Scientist: The target is an NAD kinase from Butyrivibrio, an enzyme that phosphorylates NAD to make NADP. The site poses a mixed chemical problem: glycine-rich loops with exposed backbone, acidic and basic side chains close together, and a few greasy patches between them. A binder has to satisfy the polar groups without giving up packing. Target sequence: MNNFFVIANADKDTDFELTRTVCDFLTQKDAVCTYQEKDNFTKYNYANPANVPSKTDCIIVLGGDGTLIQAARDLCTLDIPVFGVNLGNLGYLTEIDREQIFPALQLLLDDKVFIDNRILIEGKVIRNNEEIYSGLALNDIVLNRVGPLQVINFDLYVNEEFLISYPADGLIVATPTGSTAYNLSAGGPIVKPENDIMVVTPVCPHTLNKSSIILDGSDILEIVLSRTKNGREERAVSFDGGKYFKVRSGDKIVITRASDIVRLVHTKKHNFLQILRNKMS
The 88-residue minibinder that serves as the first template: DDFIPESEEASRLAFQVQDGLSPEEAAELLRRMRDLLDETPSDVVVTMSNLAAQYLYRRTEDPEVRRLARELMERYERARREGEAAAR

The two are predicted to dock like this:
Amino acid sequence: MNNFFVIANADKDTDFELTRTVCDFLTQKDAVCTYQEKDNFTKYNYANPANVPSKTDCIIVLGGDGTLIQAARDLCTLDIPVFGVNLGNLGYLTEIDREQIFPALQLLLDDKVFIDNRILIEGKVIRNNEEIYSGLALNDIVLNRVGPLQVINFDLYVNEEFLISYPADGLIVATPTGSTAYNLSAGGPIVKPENDIMVVTPVCPHTLNKSSIILDGSDILEIVLSRTKNGREERAVSFDGGKYFKVRSGDKIVITRASDIVRLVHTKKHNFLQILRNKMS
Amino acid sequence: DDFIPESEEASRLAFQVQDGLSPEEAAELLRRMRDLLDETPSDVVVTMSNLAAQYLYRRTEDPEVRRLARELMERYERARREGEAAAR
């Protein structure tokens, strides 16, 4: 790897101090390194593909799992490997901390790396048979109610066949990568990232049926927001914890595996079970 | 106008939860979320604060973070019960 682009969590890398140190190290080794400046970028996106130089062969993210997820998702169309450096507690996705950064950068320069492919899911909001909004998620798509917090039903269809109606406060559709995020907090299962599946988990279900449902990655999930007697219930959808987009009664959310993937770069052989064991102890 | 503008700061805070926060950073995030609920009571902010609180509660043993997270989860449960009563 010889052409690097750095994205940093500006709240943790004050004045781009670590970012510049990383770029200085790489340029002293005859590599190209540029970085994203914080200001004037939309507060809803970490990264803009248009700002990434065309010859970039590695994206370095300085932050935690949340920073990595947003940057990797925003840049996934570039099909460039993404390397995460943790500026806090080690996560599921960021493999190294500050103390290990320069040895790891040398491994990137030497192409001594492992590629870890992660699926994305895509959600489309359909209103009156037209797509009015869409987004990608590396972790999850979350549906929540808006307005009075009352029991509502999420009607699920898989491949056009009715599956179940969830009476719940919300619904999480997680990738394997996202299984350890909000899905786990809501009582859903942990899933190894190499699986090609989606997990559907209700948020605070109002029945004794609290089970998550695992769907095949090739399945087409449709979530229908049925009208109430009053016709005024609204919900909202969020992608990887992003800004909430309003969805109305009669809308349909279509969720599928995305055609894009995220390629994570590791300088150590990635061992999900080791990471999980350390996190659960 | 299909976004929920009052959710903007709550969304940003909920996003930061996944960044491997220190106990001090997590507590500060939860205090800011509580302040948002007090300033701008909104069902979306209530829901987002509950998800962030549940995430942090399951990932830390820090007593202050767990206390703040429980407070937000209890606010959510009250709002949920009140919403259910009103819908009858």

Colleague: Bear in mind that nothing here is measured. The structures are computed, and each verdict on binding comes from the modelled complex and how its interface scores.

Scientist: Start with Tyr55Asp. Binder Tyr55 is in helix 3 and packs against target Ala181. What happens when the ring becomes a short, charged side chain?

Colleague: The candidate ranks level with the template, which stays as it is. Asp55 only grazes target Ser185. Small packing contacts appear elsewhere while binder Tyr76 loses target Leu149, so perhaps the ring was contributing little.

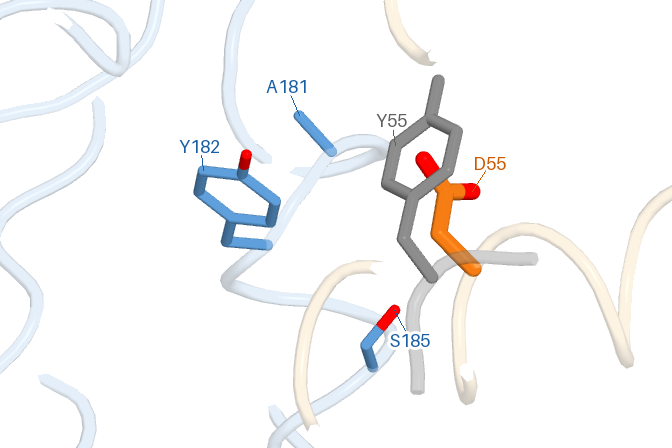
Close-up of Tyr55Asp, with the old side chain gray, the new one orange and target residues Ala181, Tyr182 and Ser185 blue. The close-ups each come from a single predicted structure, whose polar contacts are dashed; the text goes by what most predictions agree on, which may be fewer bonds.

Scientist: Next, Asp43Ser, also in helix 3. Asp43 hydrogen-bonds to the backbone of target Gly147 and packs on Gly147, Pro148 and Leu149. Does the site need the charge?

Colleague: Predicted affinity is essentially unchanged, so the template is kept. Ser43 bonds to the backbone of target Arg145 and Gly147 and packs on Val146 and Leu149. A small hydroxyl can probably serve the exposed backbone here as well as a carboxylate. Binder Asp2 also loses its salt bridges to target Arg127 and Arg248, with no visible penalty.

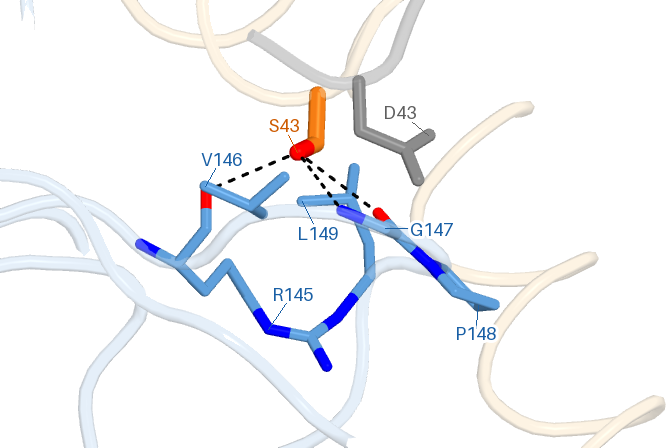
Close-up of Asp43Ser beside target residues Arg145, Val146, Gly147, Pro148 and Leu149.

Scientist: Asp1Glu lengthens an acid at the very start of the binder, in a loop. Asp1 has only a marginal contact with target Lys246.

Colleague: This mutation neither stabilizes nor destabilizes the modelled complex to any meaningful degree, and the template doesn't change. Glu1 has the same marginal contact with Lys246. The charge is the same and the residue sits at the edge, which likely explains the flat result.

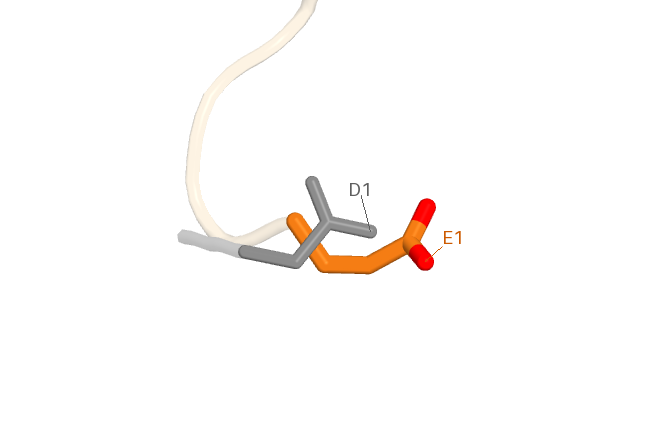
Close-up of Asp1Glu, with no target residue close enough to be drawn.

Scientist: Now the far end, helix 4. Ala87 packs on target Gln150, and the mutation is Ala87Tyr. Can a large aromatic ring find something to hold?

Colleague: It ranks about the same, and the template stands. Tyr87 packs on target Val151 instead of Gln150. Meanwhile binder Arg80 loses its salt bridge with target Asp169, and Tyr76 loses Leu149. The new ring contact may simply be offset by those losses, though the contacts can't settle it.

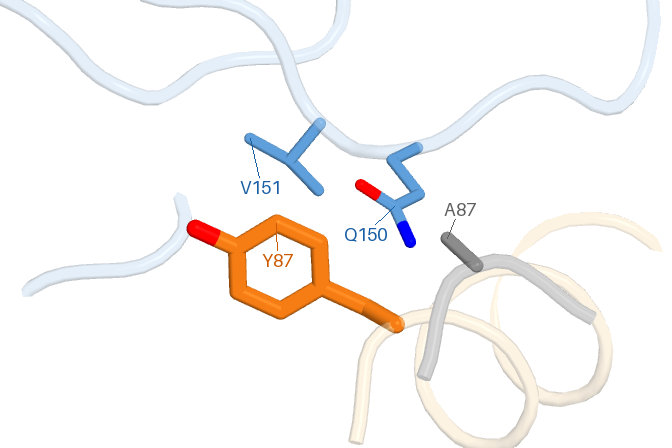
Close-up of Ala87Tyr with target residues Gln150 and Val151.

Scientist: Back to position 55 with Tyr55Met, a flexible, greasy side chain in place of the ring that packs on target Ala181.

Colleague: No real difference in predicted affinity, so the template carries on. Met55 packs on target Ala181 and Tyr182. Another nonpolar side chain seems able to cover this patch.

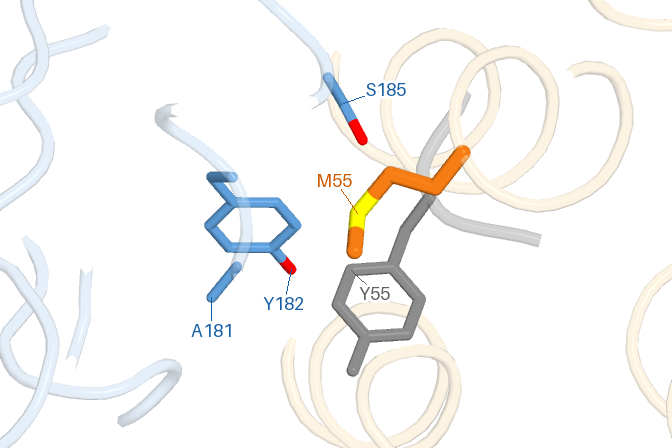
Close-up of Tyr55Met with target residues Ala181, Tyr182 and Ser185.

Scientist: Arg80Gln, in helix 4, removes a positive charge. Arg80 packs on target Asp169 and forms a salt bridge with it.

Colleague: The candidate ranks on a par with the template, which remains in place. Gln80 replaces the salt bridge with a hydrogen bond to Asp169, and Tyr76 loses its packing on Leu149. A neutral polar group may be enough for this acid.

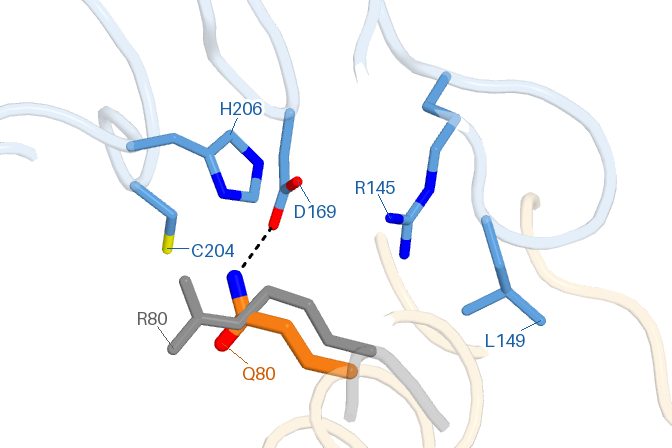
Close-up of Arg80Gln with target residues Arg145, Leu149, Asp169, Cys204 and His206.

Scientist: Then Ala87Ile, a branched greasy side chain where the small alanine packs on target Gln150.

Colleague: Predicted binding holds steady, with no change of template. Ile87 keeps Gln150 and adds target Leu149. The extra nonpolar surface earns nothing detectable, and the contacts don't say why.

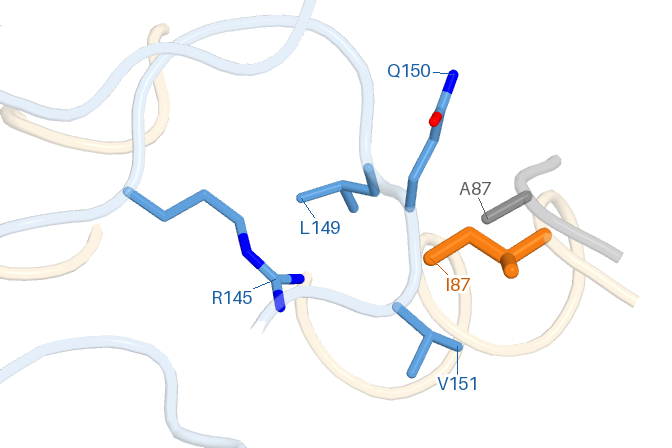
Close-up of Ala87Ile with target residues Arg145, Leu149, Gln150 and Val151.

Scientist: And the opposite direction, Ala87Gly, which strips away the methyl group that touches target Gln150?

Colleague: Again a tie, and the template is retained. Gly87 has no steady contact with the target. Binder Gln18 gains a backbone-to-backbone hydrogen bond with target Asp65, while Tyr76 lets go of Leu149. The lost methyl contact was probably worth little.

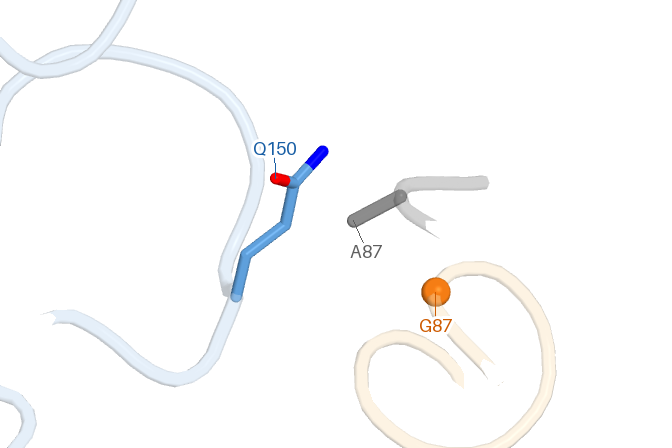
Close-up of Ala87Gly with target residue Gln150.

Scientist: Over to helix 1. Phe15 packs on target Gly66, and Phe15Arg swaps an aromatic ring for a long, positively charged side chain.

Colleague: This one ranks better than the template and replaces it. Arg15 packs on target Gln70 and Gly241. A long, polar side chain plausibly suits this polar stretch better than a ring resting on a glycine. Elsewhere, Gln18 gains a backbone pairing with Asp65 and Phe3 packs on target Lys43, while Asp43 and Tyr76 both lose Leu149.

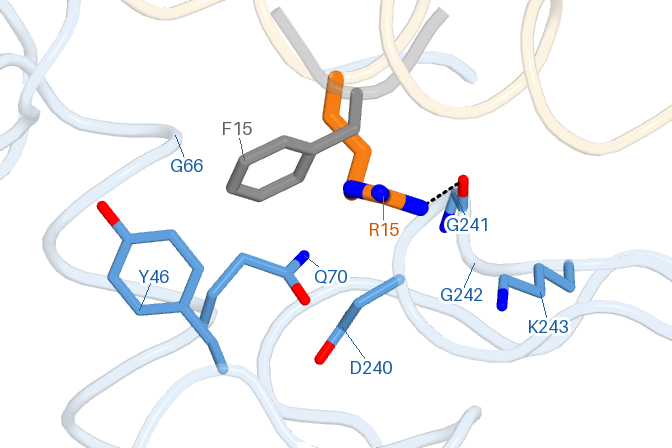
Close-up of Phe15Arg with target residues Tyr46, Gly66, Gln70, Asp240, Gly241, Gly242 and Lys243.

Scientist: With Arg15 in the template, take Ile4Tyr. Ile4 lies in the first loop, packs on target Val146 and Tyr244, and pairs backbone to backbone with Tyr244. What does a ring with a hydroxyl do there?

Colleague: It is predicted to stabilize the complex by a large margin, and it becomes the new template. Tyr4 keeps the old contacts and adds packing on target Ala236 and Lys246. Its side chain also hydrogen-bonds to Glu234 and to the backbone of Arg235. Tyrosine probably suits the spot because it offers greasy surface and a polar group together. Nearby, Ser7 gains packing on Lys243 and Tyr244, though Asp2 loses its salt bridge with Arg248.

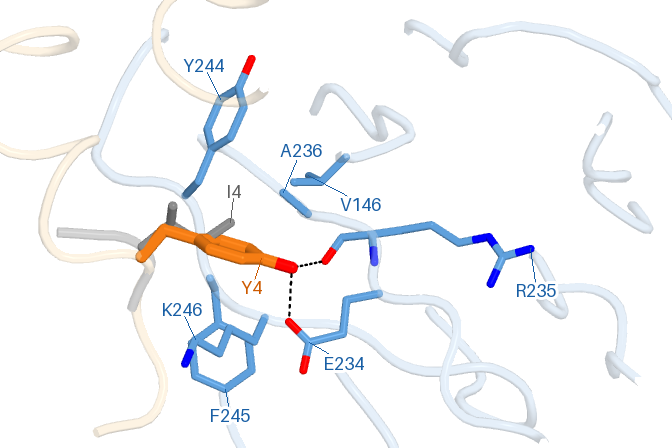
Close-up of Ile4Tyr with target residues Val146, Glu234, Arg235, Ala236, Tyr244, Phe245 and Lys246.

Scientist: In this template, which has both Arg15 and Tyr4, Tyr55 packs on target Ala181 and Tyr182. Tyr55Trp makes the ring system larger.

Colleague: The ranking barely moves, and the template stays. Trp55 packs on the same two residues, so the added bulk apparently finds nothing new to hold. Small shifts elsewhere include the loss of Ala87's contact with Gln150.

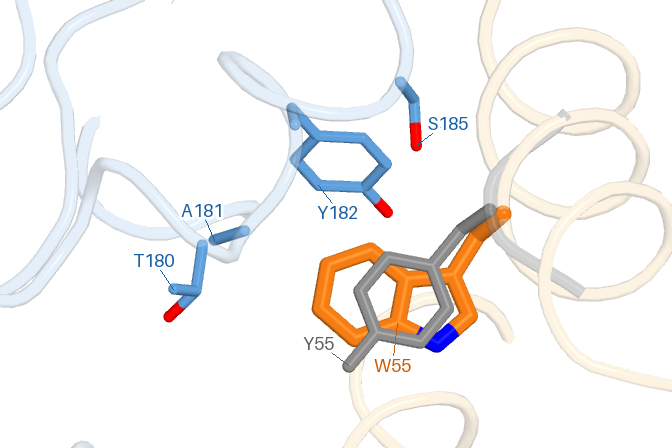
Close-up of Tyr55Trp with target residues Thr180, Ala181, Tyr182 and Ser185.

Scientist: Ala87Ile comes round again, now on the improved template. Ala87 still packs on target Gln150.

Colleague: It is as neutral as before, and nothing is carried forward. This time Ile87 makes no steady contact with the target, while the backbone of binder Asp1 gains a hydrogen bond to Lys246. This end of helix 4 seems to matter little to the prediction.

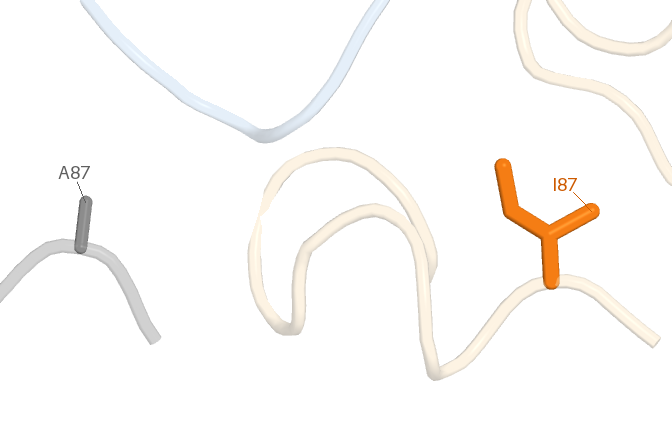
Close-up of Ala87Ile with the old binder laid onto the new pose and no target residue close enough to be drawn.

Scientist: Asp19Val next. Asp19 sits in the loop after helix 1. Its side chain hydrogen-bonds to target Thr67 and to the backbone of Gly66 and Thr67. It also packs on Gly64 and Gly66, and its own backbone bonds to Lys12. Valine is similar in size but has no polar group.

Colleague: The mutation is predicted to destabilize the complex severely, so the template keeps Asp19. Val19 only brushes target Gly64, Asn86 and Asn89. A nonpolar side chain can't replace those hydrogen bonds, which is the likely root of the loss. The neighbouring Gln18 also loses its backbone pairings with Asp65 and Gly66.

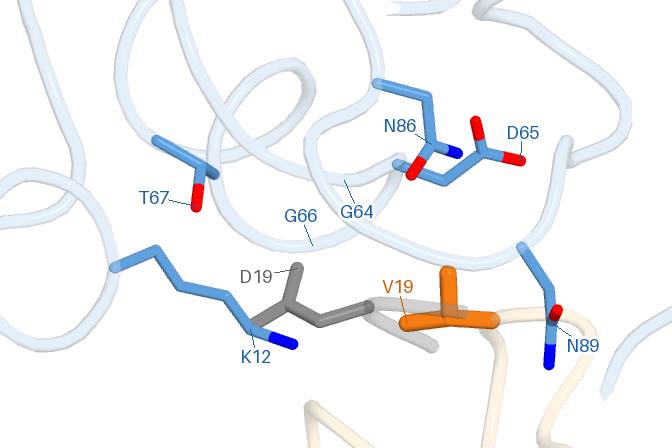
Close-up of Asp19Val with target residues Lys12, Gly64, Asp65, Gly66, Thr67, Asn86 and Asn89.

Scientist: Arg80Gln also returns on this template. Arg80 still has its salt bridge with target Asp169, but now it packs on Arg145 as well, with two like charges close together.

Colleague: Predicted affinity is neither higher nor lower to any useful extent, and Arg80 stays. Gln80 hydrogen-bonds to Asp169. Losing the salt bridge and relieving the like-charge contact may roughly cancel.

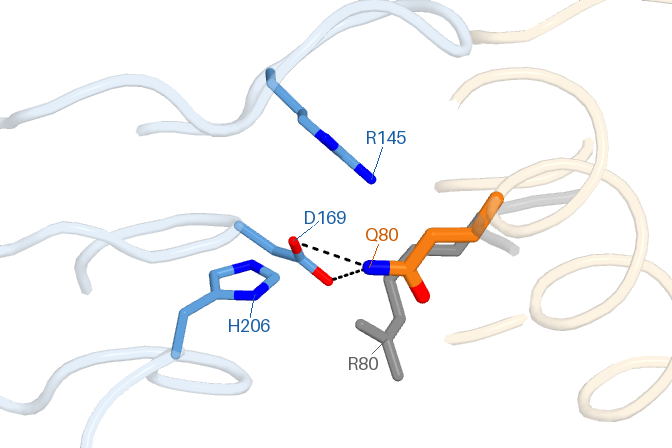
Close-up of Arg80Gln with target residues Arg145, Asp169 and His206.

Scientist: Tyr55Phe removes just the hydroxyl from a ring that packs on target Ala181 and Tyr182.

Colleague: It comes out even with the template, which is unchanged. Phe55 packs on the same pair. The hydroxyl had no listed hydrogen bond to the target, so little was likely to be lost with it.

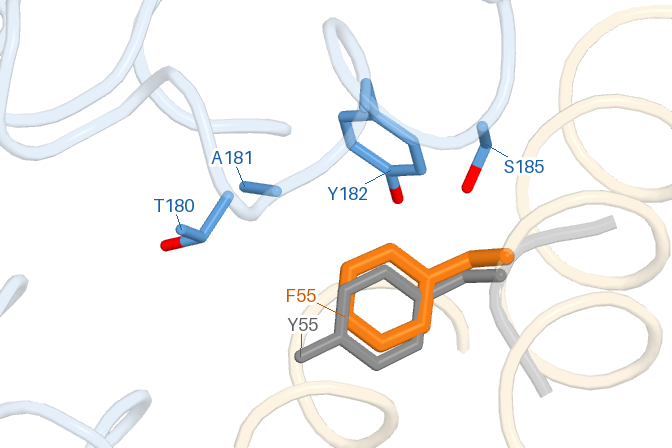
Close-up of Tyr55Phe with target residues Thr180, Ala181, Tyr182 and Ser185.

Scientist: Glu8Phe, in helix 1, trades an acid for an aromatic ring. Glu8 packs on target Lys243.

Colleague: The candidate ranks worse, and the template keeps Glu8. Phe8 still packs on Lys243, so contact alone doesn't explain the drop. A plausible reason is that the ring lacks the negative charge that suits a lysine.

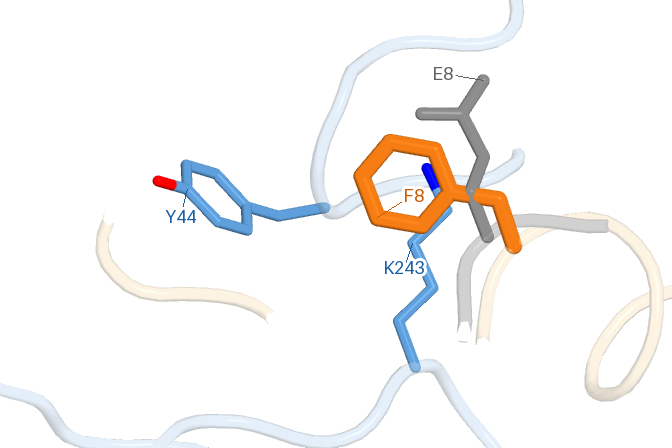
Close-up of Glu8Phe with target residues Tyr44 and Lys243.

Scientist: And Ala87Gly on the current template, where Ala87 packs on target Gln150?

Colleague: Its standing is practically identical, so the template is left alone. Gly87 just skims Gln150, and Asp19 picks up a hydrogen bond to the backbone of target Gly64. As before, the alanine's methyl seems dispensable.

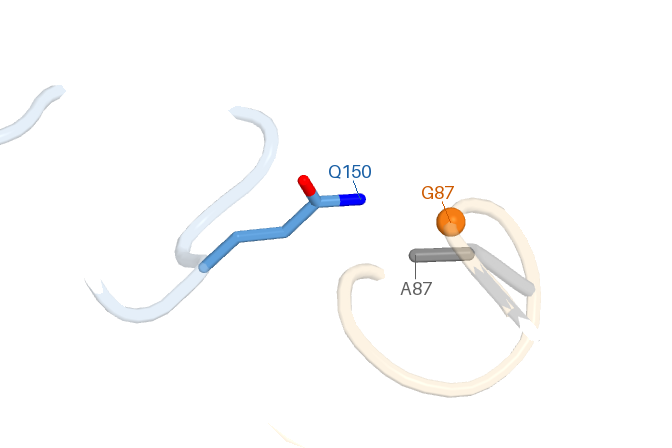
Close-up of Ala87Gly with target residue Gln150.

Scientist: So which design finishes on top?

Colleague: The template with Phe15Arg / Ile4Tyr. It ranks far better than the starting design, and its interface is predicted with confidence. The best design: DDFYPESEEASRLARQVQDGLSPEEAAELLRRMRDLLDETPSDVVVTMSNLAAQYLYRRTEDPEVRRLARELMERYERARREGEAAAR

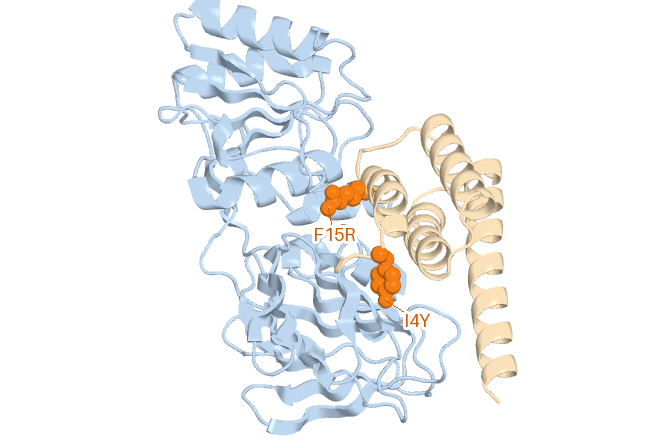
The whole final complex, with the target pale blue, the binder pale orange and the side chains that differ from the start shown as orange spheres.

Scientist: What does this target want from a binder, then?

Colleague: The predictions favor putting the effort into the first loop, helix 1 and the loop after it. Position 4 wants a side chain that is both greasy and polar: tyrosine packs among Val146, Ala236, Tyr244 and Lys246 while bonding to Glu234 and the backbone of Arg235. Position 15 favors a long, polar, charged arginine over phenylalanine. Position 19 wants a hydrogen-bonding side chain, here aspartate, for Thr67 and the exposed backbone around it.

Scientist: And what should a designer avoid?

Colleague: A greasy side chain at 19 above all, and an aromatic in place of the acid at 8, which faces Lys243. Each of those four lessons rests on a single substitution, so other residues there remain open questions.

Scientist: And the positions that never moved the ranking?

Colleague: Position 55 accepts tyrosine, phenylalanine, tryptophan, methionine and even aspartate, and 87 takes anything from glycine to tyrosine. At 80, arginine and glutamine are interchangeable, each reaching Asp169. Serine at 43 and glutamate at 1 also pass, though they were tried only on the starting design. Such positions look free to serve other needs, such as solubility or folding. They also show that gaining or losing a contact in a model need not change predicted affinity.